# Changing a minibinder against ribonuclease VapC

The target is ribonuclease VapC from the PVC group.

Target sequence: MRATVFDSHAVLALFFEEPGAEQLEEILHEAAVADRPVLITAVNWAEVLYRMKGRRGDEGVEAAKRFERTMPVDVVPADLALAELAADFKAAHKLSVADAFAAALTKQRNAELVTGDPDFKAVEGELKKVRWLG

Starting minibinder: MKRKEKKEEKKKEDLRFLRIFTLSEYYQFVRRLRNASPNSSKRKELKSGERSIFNAIVEGDDEEEFEKVLKKIEELKKILDED

A model of the two together, with the target as the first chain:
Amino acid sequence: MRATVFDSHAVLALFFEEPGAEQLEEILHEAAVADRPVLITAVNWAEVLYRMKGRRGDEGVEAAKRFERTMPVDVVPADLALAELAADFKAAHKLSVADAFAAALTKQRNAELVTGDPDFKAVEGELKKVRWLG
Amino acid sequence: MKRKEKKEEKKKEDLRFLRIFTLSEYYQFVRRLRNASPNSSKRKELKSGERSIFNAIVEGDDEEEFEKVLKKIEELKKILDED
Repeated sequence: MRATVFDSHAVLALFFEEPGAEQLEEILHEAAVADRPVLITAVNWAEVLYRMKGRRGDEGVEAAKRFERTMPVDVVPADLALAELAADFKAAHKLSVADAFAAALTKQRNAELVTGDPDFKAVEGELKKVRWLG
Repeated sequence: MKRKEKKEEKKKEDLRFLRIFTLSEYYQFVRRLRNASPNSSKRKELKSGERSIFNAIVEGDDEEEFEKVLKKIEELKKILDED
């Protein structure tokens, strides 16, 4: 079974019921049943945290932290190897730093990226698979 | 108009948060169920209802629905823990 990577947008879509939330709920259910957590980089997780704080204050941060503790997700540290790969994506494409890290993890793990962010169209050919939300 | 719109949006957002919290409780139960003894008849019985609980959560549209599901999840956790 191929690993699954969420970008920051995917996690935020669940909380704010953006297009694709139902797809994400199914993906998380499959991850829980299979005991194969979806992956998200610590850089993307920082973005989830600060956006949740901006939207809901401390309540939003608490909700995000509970999500991380209880949902079938793993936050992957941003080590040197991942940062170097993310730099390659950032230098070659018009991506935010957070998007570059999501692409890098997806590539490194030969994973499927789950996103609704059209910025990832630029890197779709370099990734094994992108599952588009929407 | 602006104040009324903000109140309605916050209420919808609170419901989304409650759905996510309900999902988190459900996934903790799924994890416990997966780790239970493979030979337990309780595990088989509880596992057959798993999809129904998930569907109730993702299809739920008010606070009372989620509170009923949360109560059900707690009952199932107690049954599993008593084994």

All structures and binding outcomes here are computed predictions, and none has been tested experimentally.

## 1. D14->E + R19->D

This pair is predicted to impair binding severely relative to the starting baseline. Binder D14 originally forms a salt bridge with target R56 near target E59, while binder R19 grazes target E25. The candidate cannot be placed reliably, so repulsion between acidic side chains is only a possible cause.

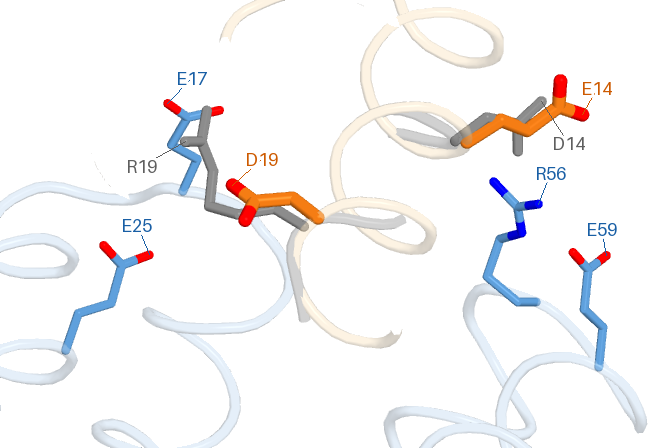
D14->E + R19->D, with old side chains gray, new ones orange, and target E17, E25, R56 and E59 blue. Here and below, any dashes link polar atoms that lie close in one sampled model; only those that persist from model to model count as bonds in the text.

## 2. S24->G

S24->G is predicted to improve binding and becomes the baseline. Serine rests against target T70, whereas glycine only brushes T70 and M71. Binder Y26 and Y27 gain hydrogen bonds to target H29 and the target E25 backbone, respectively. Removing the side chain may let the binder's first helix settle better.

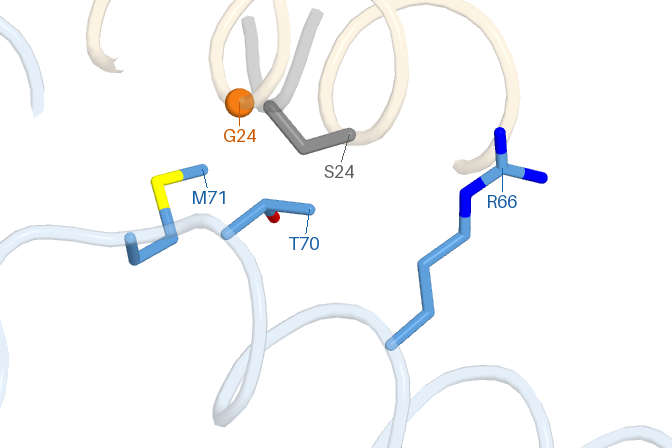
S24->G beside target R66, T70 and M71.

## 3. F17->M + G24->N + V30->S

Predicted affinity is much lower, and the baseline stays. Binder F17 touches target F15, F16, M52, R56 and A63; methionine keeps only F15 and A63. Binder S30 gives up target A32 and V33. These nonpolar losses may outweigh a new hydrogen bond from binder N24 to target T70.

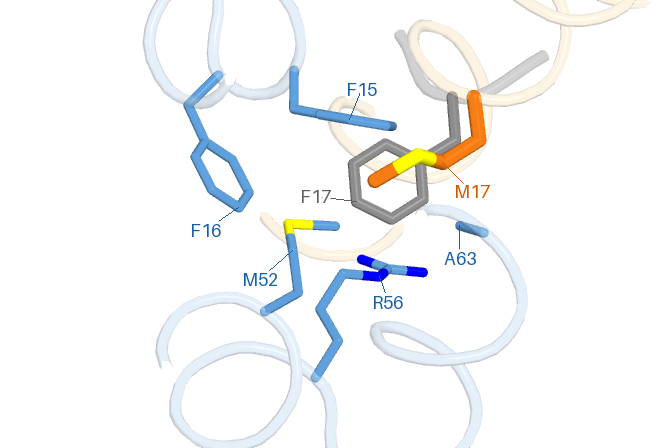
F17->M among target F15, F16, M52, R56 and A63.

## 4. E9->K + G24->Y + F54->R

This candidate is predicted to impair binding greatly and is dropped. Binder K9 turns a salt bridge with target R55 into a like-charge pairing, and binder R54 lacks phenylalanine's packing against target E25 and E26. Binder Y24 reaches target A63, R66, F67 and M71, but its bulk may displace the helix.

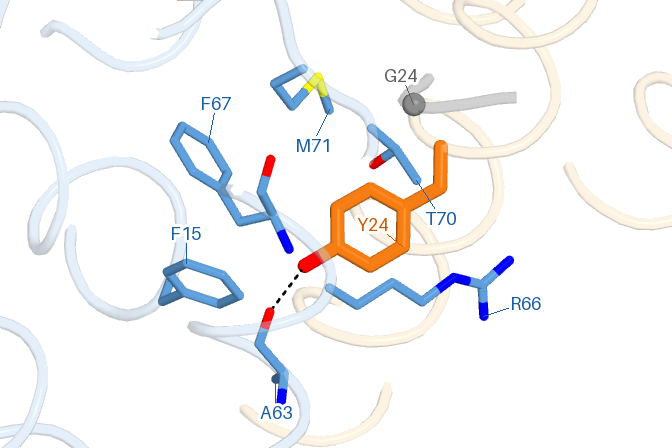
G24->Y near target A63, R66, F67 and M71.

## 5. R19->E + E25->S + R51->Y

Predicted affinity is about the same, so the baseline holds. Binder positions 25 and 51 lose salt bridges to target R66 and E26, respectively, and binder E19 approaches the acidic target E17 and E25. The contacts do not explain why this costs so little.

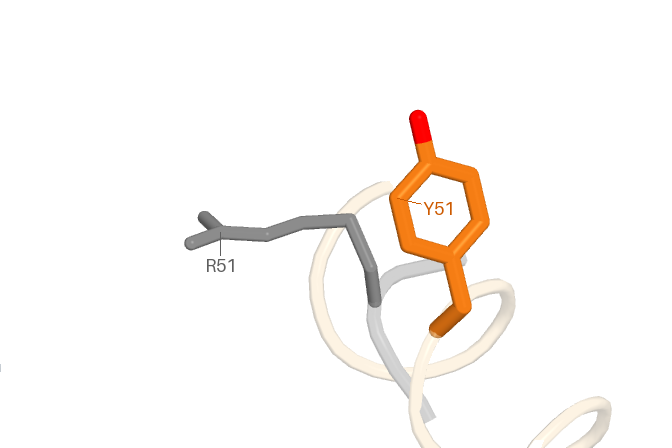
R51->Y, with the old binder overlaid on the new pose and no target residue near enough to draw.

## 6. I20->G

This single change gives far lower predicted affinity and is discarded. Binder I20 lies against target L14 and F15; with glycine, no reliable binding arrangement emerges. This hydrophobic patch probably needs a side chain to cover it, and glycine may also loosen the helix.

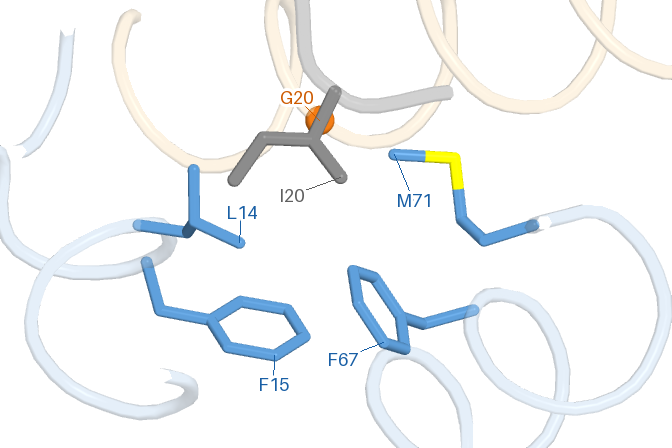
I20->G beside target L14, F15, F67 and M71.

## 7. Y27->F + E50->L

Together these changes are predicted to improve binding, and both enter the baseline. Binder F27 loses tyrosine's hydrogen bond to the target E25 backbone but still packs against target L28, H29, A32, M71 and P72, suggesting that the ring matters more than the hydroxyl. Binder L50 makes no lasting target contact. Neither change can be credited alone.

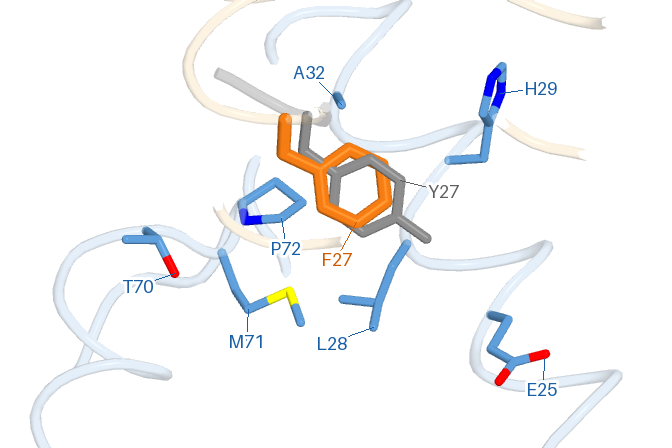
Y27->F among target E25, L28, H29, A32, M71 and P72.

## 8. E13->Q + I20->F

Predicted affinity falls sharply, leaving the baseline in place. Neutral binder Q13 forfeits the salt bridges to target R55 and R56. Binder F20 keeps target L14 and F15 but loses M71. Lost charge pairing, an oversized ring or both could be responsible.

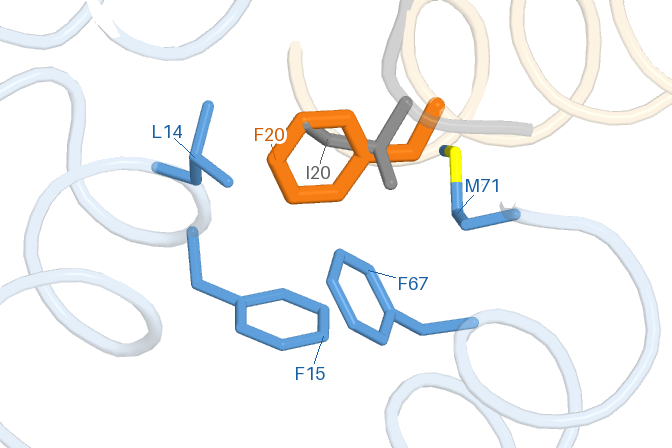
I20->F beside target L14, F15, F67 and M71.

## 9. G24->H + R31->W

The pair is predicted to impair binding strongly and is not kept. Binder H24 presses against target R66, F67, T70 and M71, while binder Q28 loses target T70. Binder W31 finds no stable partner where arginine made glancing contact. Crowding at position 24 is again plausible.

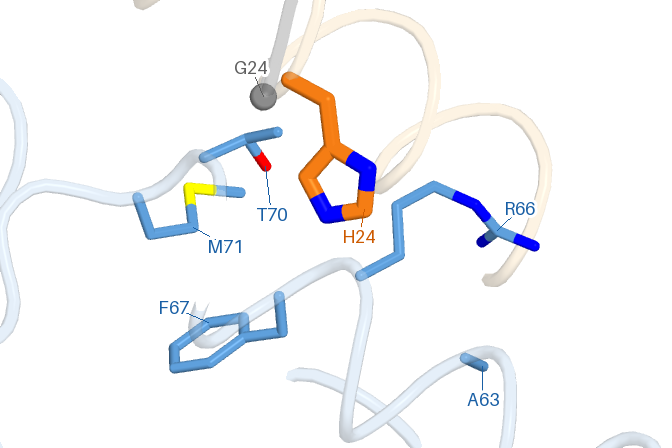
G24->H near target R66, F67, T70 and M71.

## 10. R16->Q + I20->V + V30->F

Predicted affinity is higher, making this candidate the baseline. Binder Q16 hydrogen-bonds to the target backbone at L14, where arginine used F15. The smaller binder V20 loses target M71 but still covers L14 and F15, and binder F30 extends the packing from target A32 to V33. That broader hydrophobic contact may help, though its contribution is not isolated.

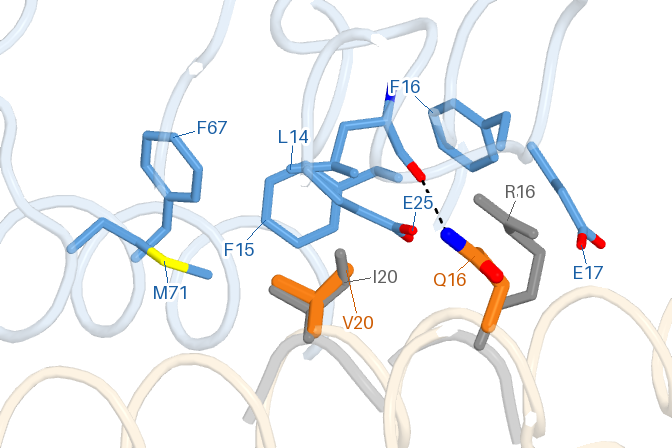
R16->Q + I20->V near target L14, F15, F16, E17 and M71.

## 11. L23->D + V58->F

These changes are predicted to impair binding severely and are dropped. In the baseline, binder L23 lies against target E25 and M71, and binder V58 against target E22 and E25. The candidate has no dependable placement, but an aspartate facing target E25 would plausibly replace packing with repulsion.

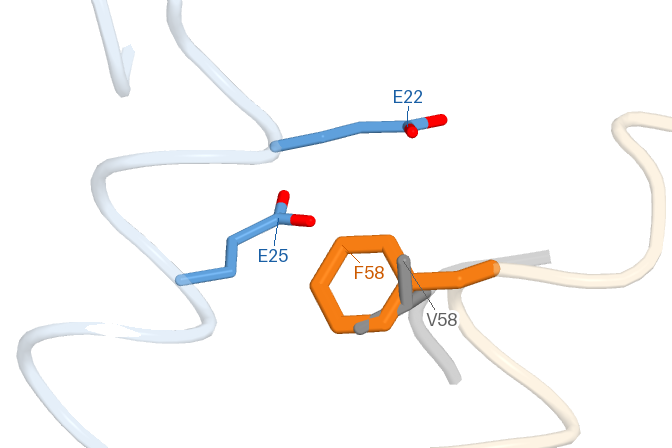
V58->F, overlaid on the earlier design's pose, near target E22 and E25.

## 12. K10->N + F17->Q + Q28->V

Predicted binding is essentially unchanged, and the baseline remains. Binder Q17 loses most of the ring's packing but keeps target R56 and hydrogen-bonds to the target F15 backbone. This bond may compensate, as may removing binder K10's charge near target R56. Binder V28 preserves contact with target T70.

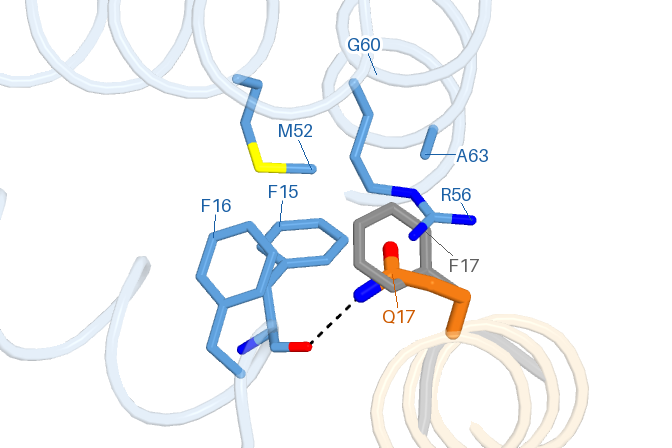
F17->Q among target F15, F16, M52, R56 and A63.

## 13. Q16->Y + L23->F + Q28->N

This candidate roughly matches the baseline in predicted affinity and is not adopted. Binder Y16 loses the hydrogen bond to target L14 and lies against F16 and E17. Binder F23 and N28 retain their predecessors' partners, which may explain the tolerance.

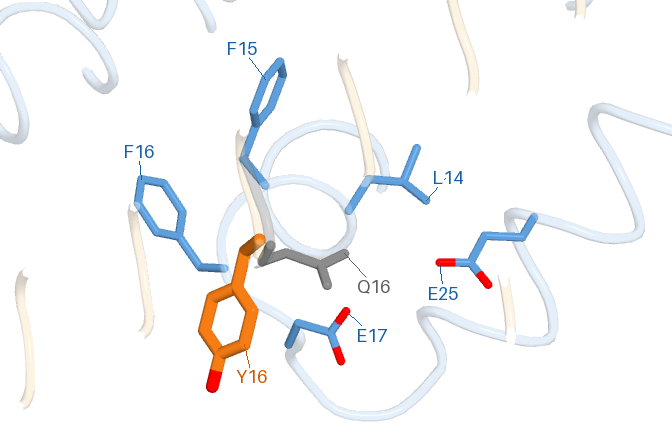
Q16->Y beside target L14, F15, F16 and E17.

## 14. K10->Q + Q16->H

Predicted affinity holds steady, as does the baseline. Binder Q10 removes a like charge near target R56, while binder H16 exchanges target L14 and F15 for F16. The backbone hydrogen bond from position 16 appears dispensable.

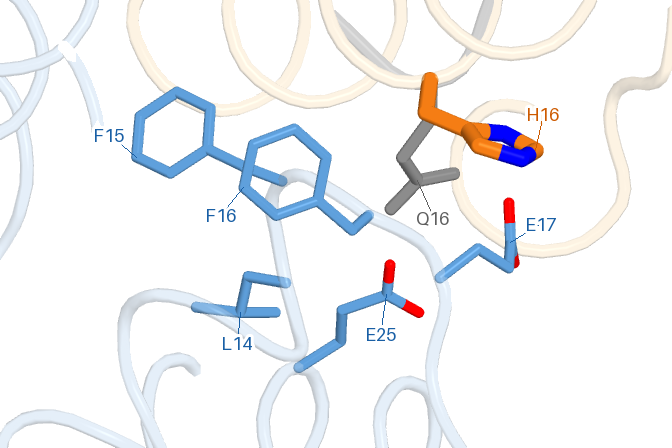
Q16->H beside target L14, F15, F16 and E17.

## 15. Q16->H + F17->D + Y26->H

The combination is predicted to impair binding greatly and is set aside. Binder D17 gains a salt bridge to target R56 but loses all the ring's packing, and binder H26 lacks tyrosine's hydrogen bond to target H29. Histidine at 16 is tolerated in candidate 14, so these losses are likelier causes.

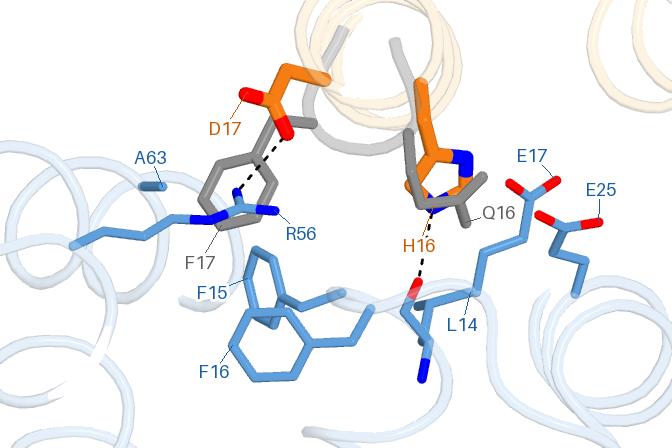
F17->D + Q16->H near target L14, F15, F16, E17 and R56.

## 16. D14->E + G24->L + V58->L

Predicted affinity is far below the baseline, which stands. Binder E14 keeps the salt bridge to target R56, and binder L58 trades target E22 for E26. Binder L24 pushes against target R66, F67, T70 and M71, again suggesting crowding, although D14->E also appears in the unfavorable candidate 1.

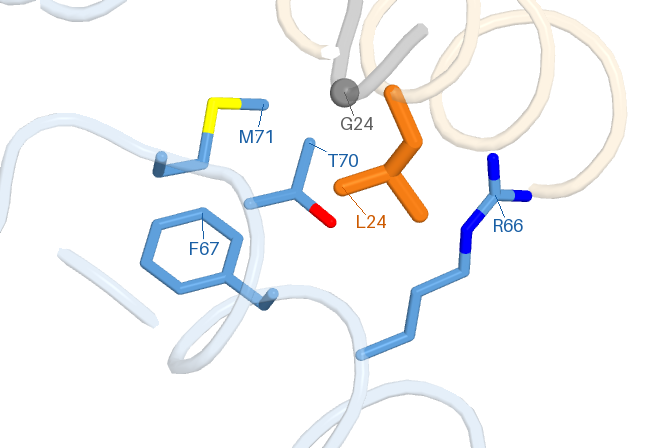
G24->L beside target R66, F67, T70 and M71.

## 17. E75->K

This charge reversal leaves predicted binding about the same and is not carried forward. Position 75 sits on the binder's third helix, where neither side chain consistently touches the target.

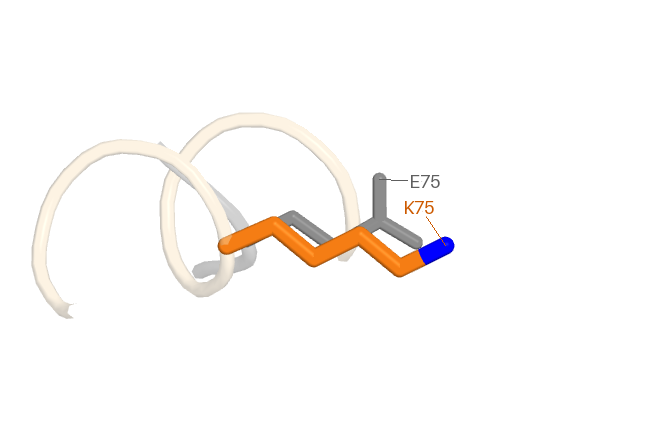
E75->K, with no target residue near enough to draw.

## 18. L23->F + Y26->W + F54->V

Much lower predicted affinity rules this candidate out. Binder W26 touches target H29 without tyrosine's hydrogen bond, and the short binder V54 loses target E25 and H29. Binder F23 keeps its partners and is tolerated in candidate 13, pointing to the losses around target H29.

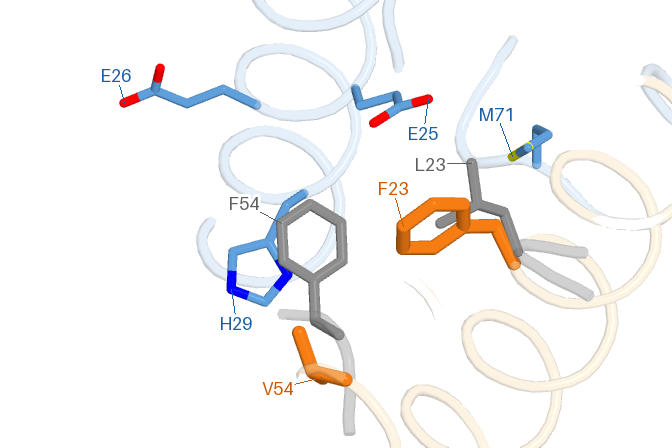
L23->F + F54->V near target E25, E26, H29 and M71.

## 19. Q16->F + R51->K + F54->Y

These changes are predicted to impair binding, so the baseline is retained. Binder F16 loses the hydrogen bond to target L14, and binder K51 the salt bridge to target E26. Binder Y54 gains a hydrogen bond to the target E25 backbone, but binder positions 54 and 58 both stop packing against that residue, possibly loosening the second helix's hold.

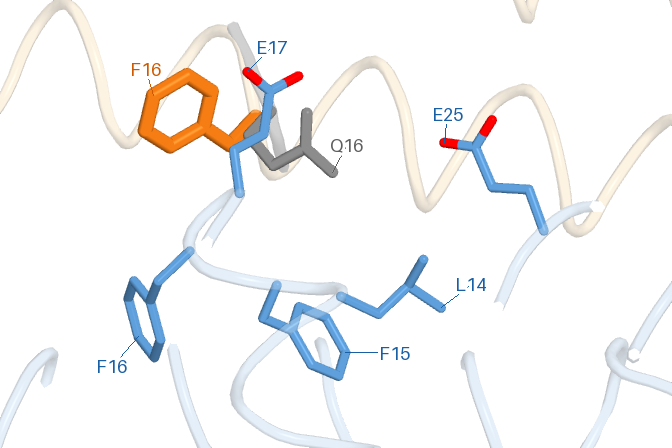
Q16->F beside target L14, F15, F16 and E17.

## The resulting design

Candidate 10 is the best overall, with much higher predicted affinity than the start. It carries R16->Q + I20->V + S24->G + Y27->F + V30->F + E50->L.

Final sequence: MKRKEKKEEKKKEDLQFLRVFTLGEYFQFFRRLRNASPNSSKRKELKSGLRSIFNAIVEGDDEEEFEKVLKKIEELKKILDED

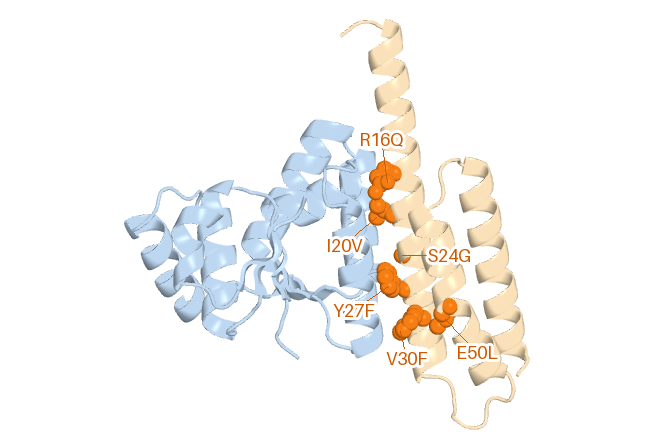
The final complex, with the target pale blue, the binder pale orange and side chains differing from the start as orange spheres.

## What this target wants from a binder

The predictions favor a hydrophobic face on the binder's first helix: valine or isoleucine at 20 against target L14 and F15, phenylalanine at 27 among target L28, H29, A32, M71 and P72, and a nonpolar side chain at 30 over target A32 and V33. Phenylalanine suits binder position 17, though glutamine is tolerated in one combination. Glycine at 24 is the only gain traced to a single change.

Around this face, the favored designs keep binder E9, E13 and D14 opposite target R55 and R56, with binder Y26 hydrogen-bonding to target H29 and binder F54 packing against it. Binder positions 10, 16 and 28 accept more variety.

The predictions argue against removing the side chain at binder position 20. Less directly, through combined changes, they disfavor larger residues at 24, aspartate at 17 or 23, loss of the acids facing target R55 and R56, and weaker contact with target H29. Extra contacts alone do not ensure higher predicted affinity.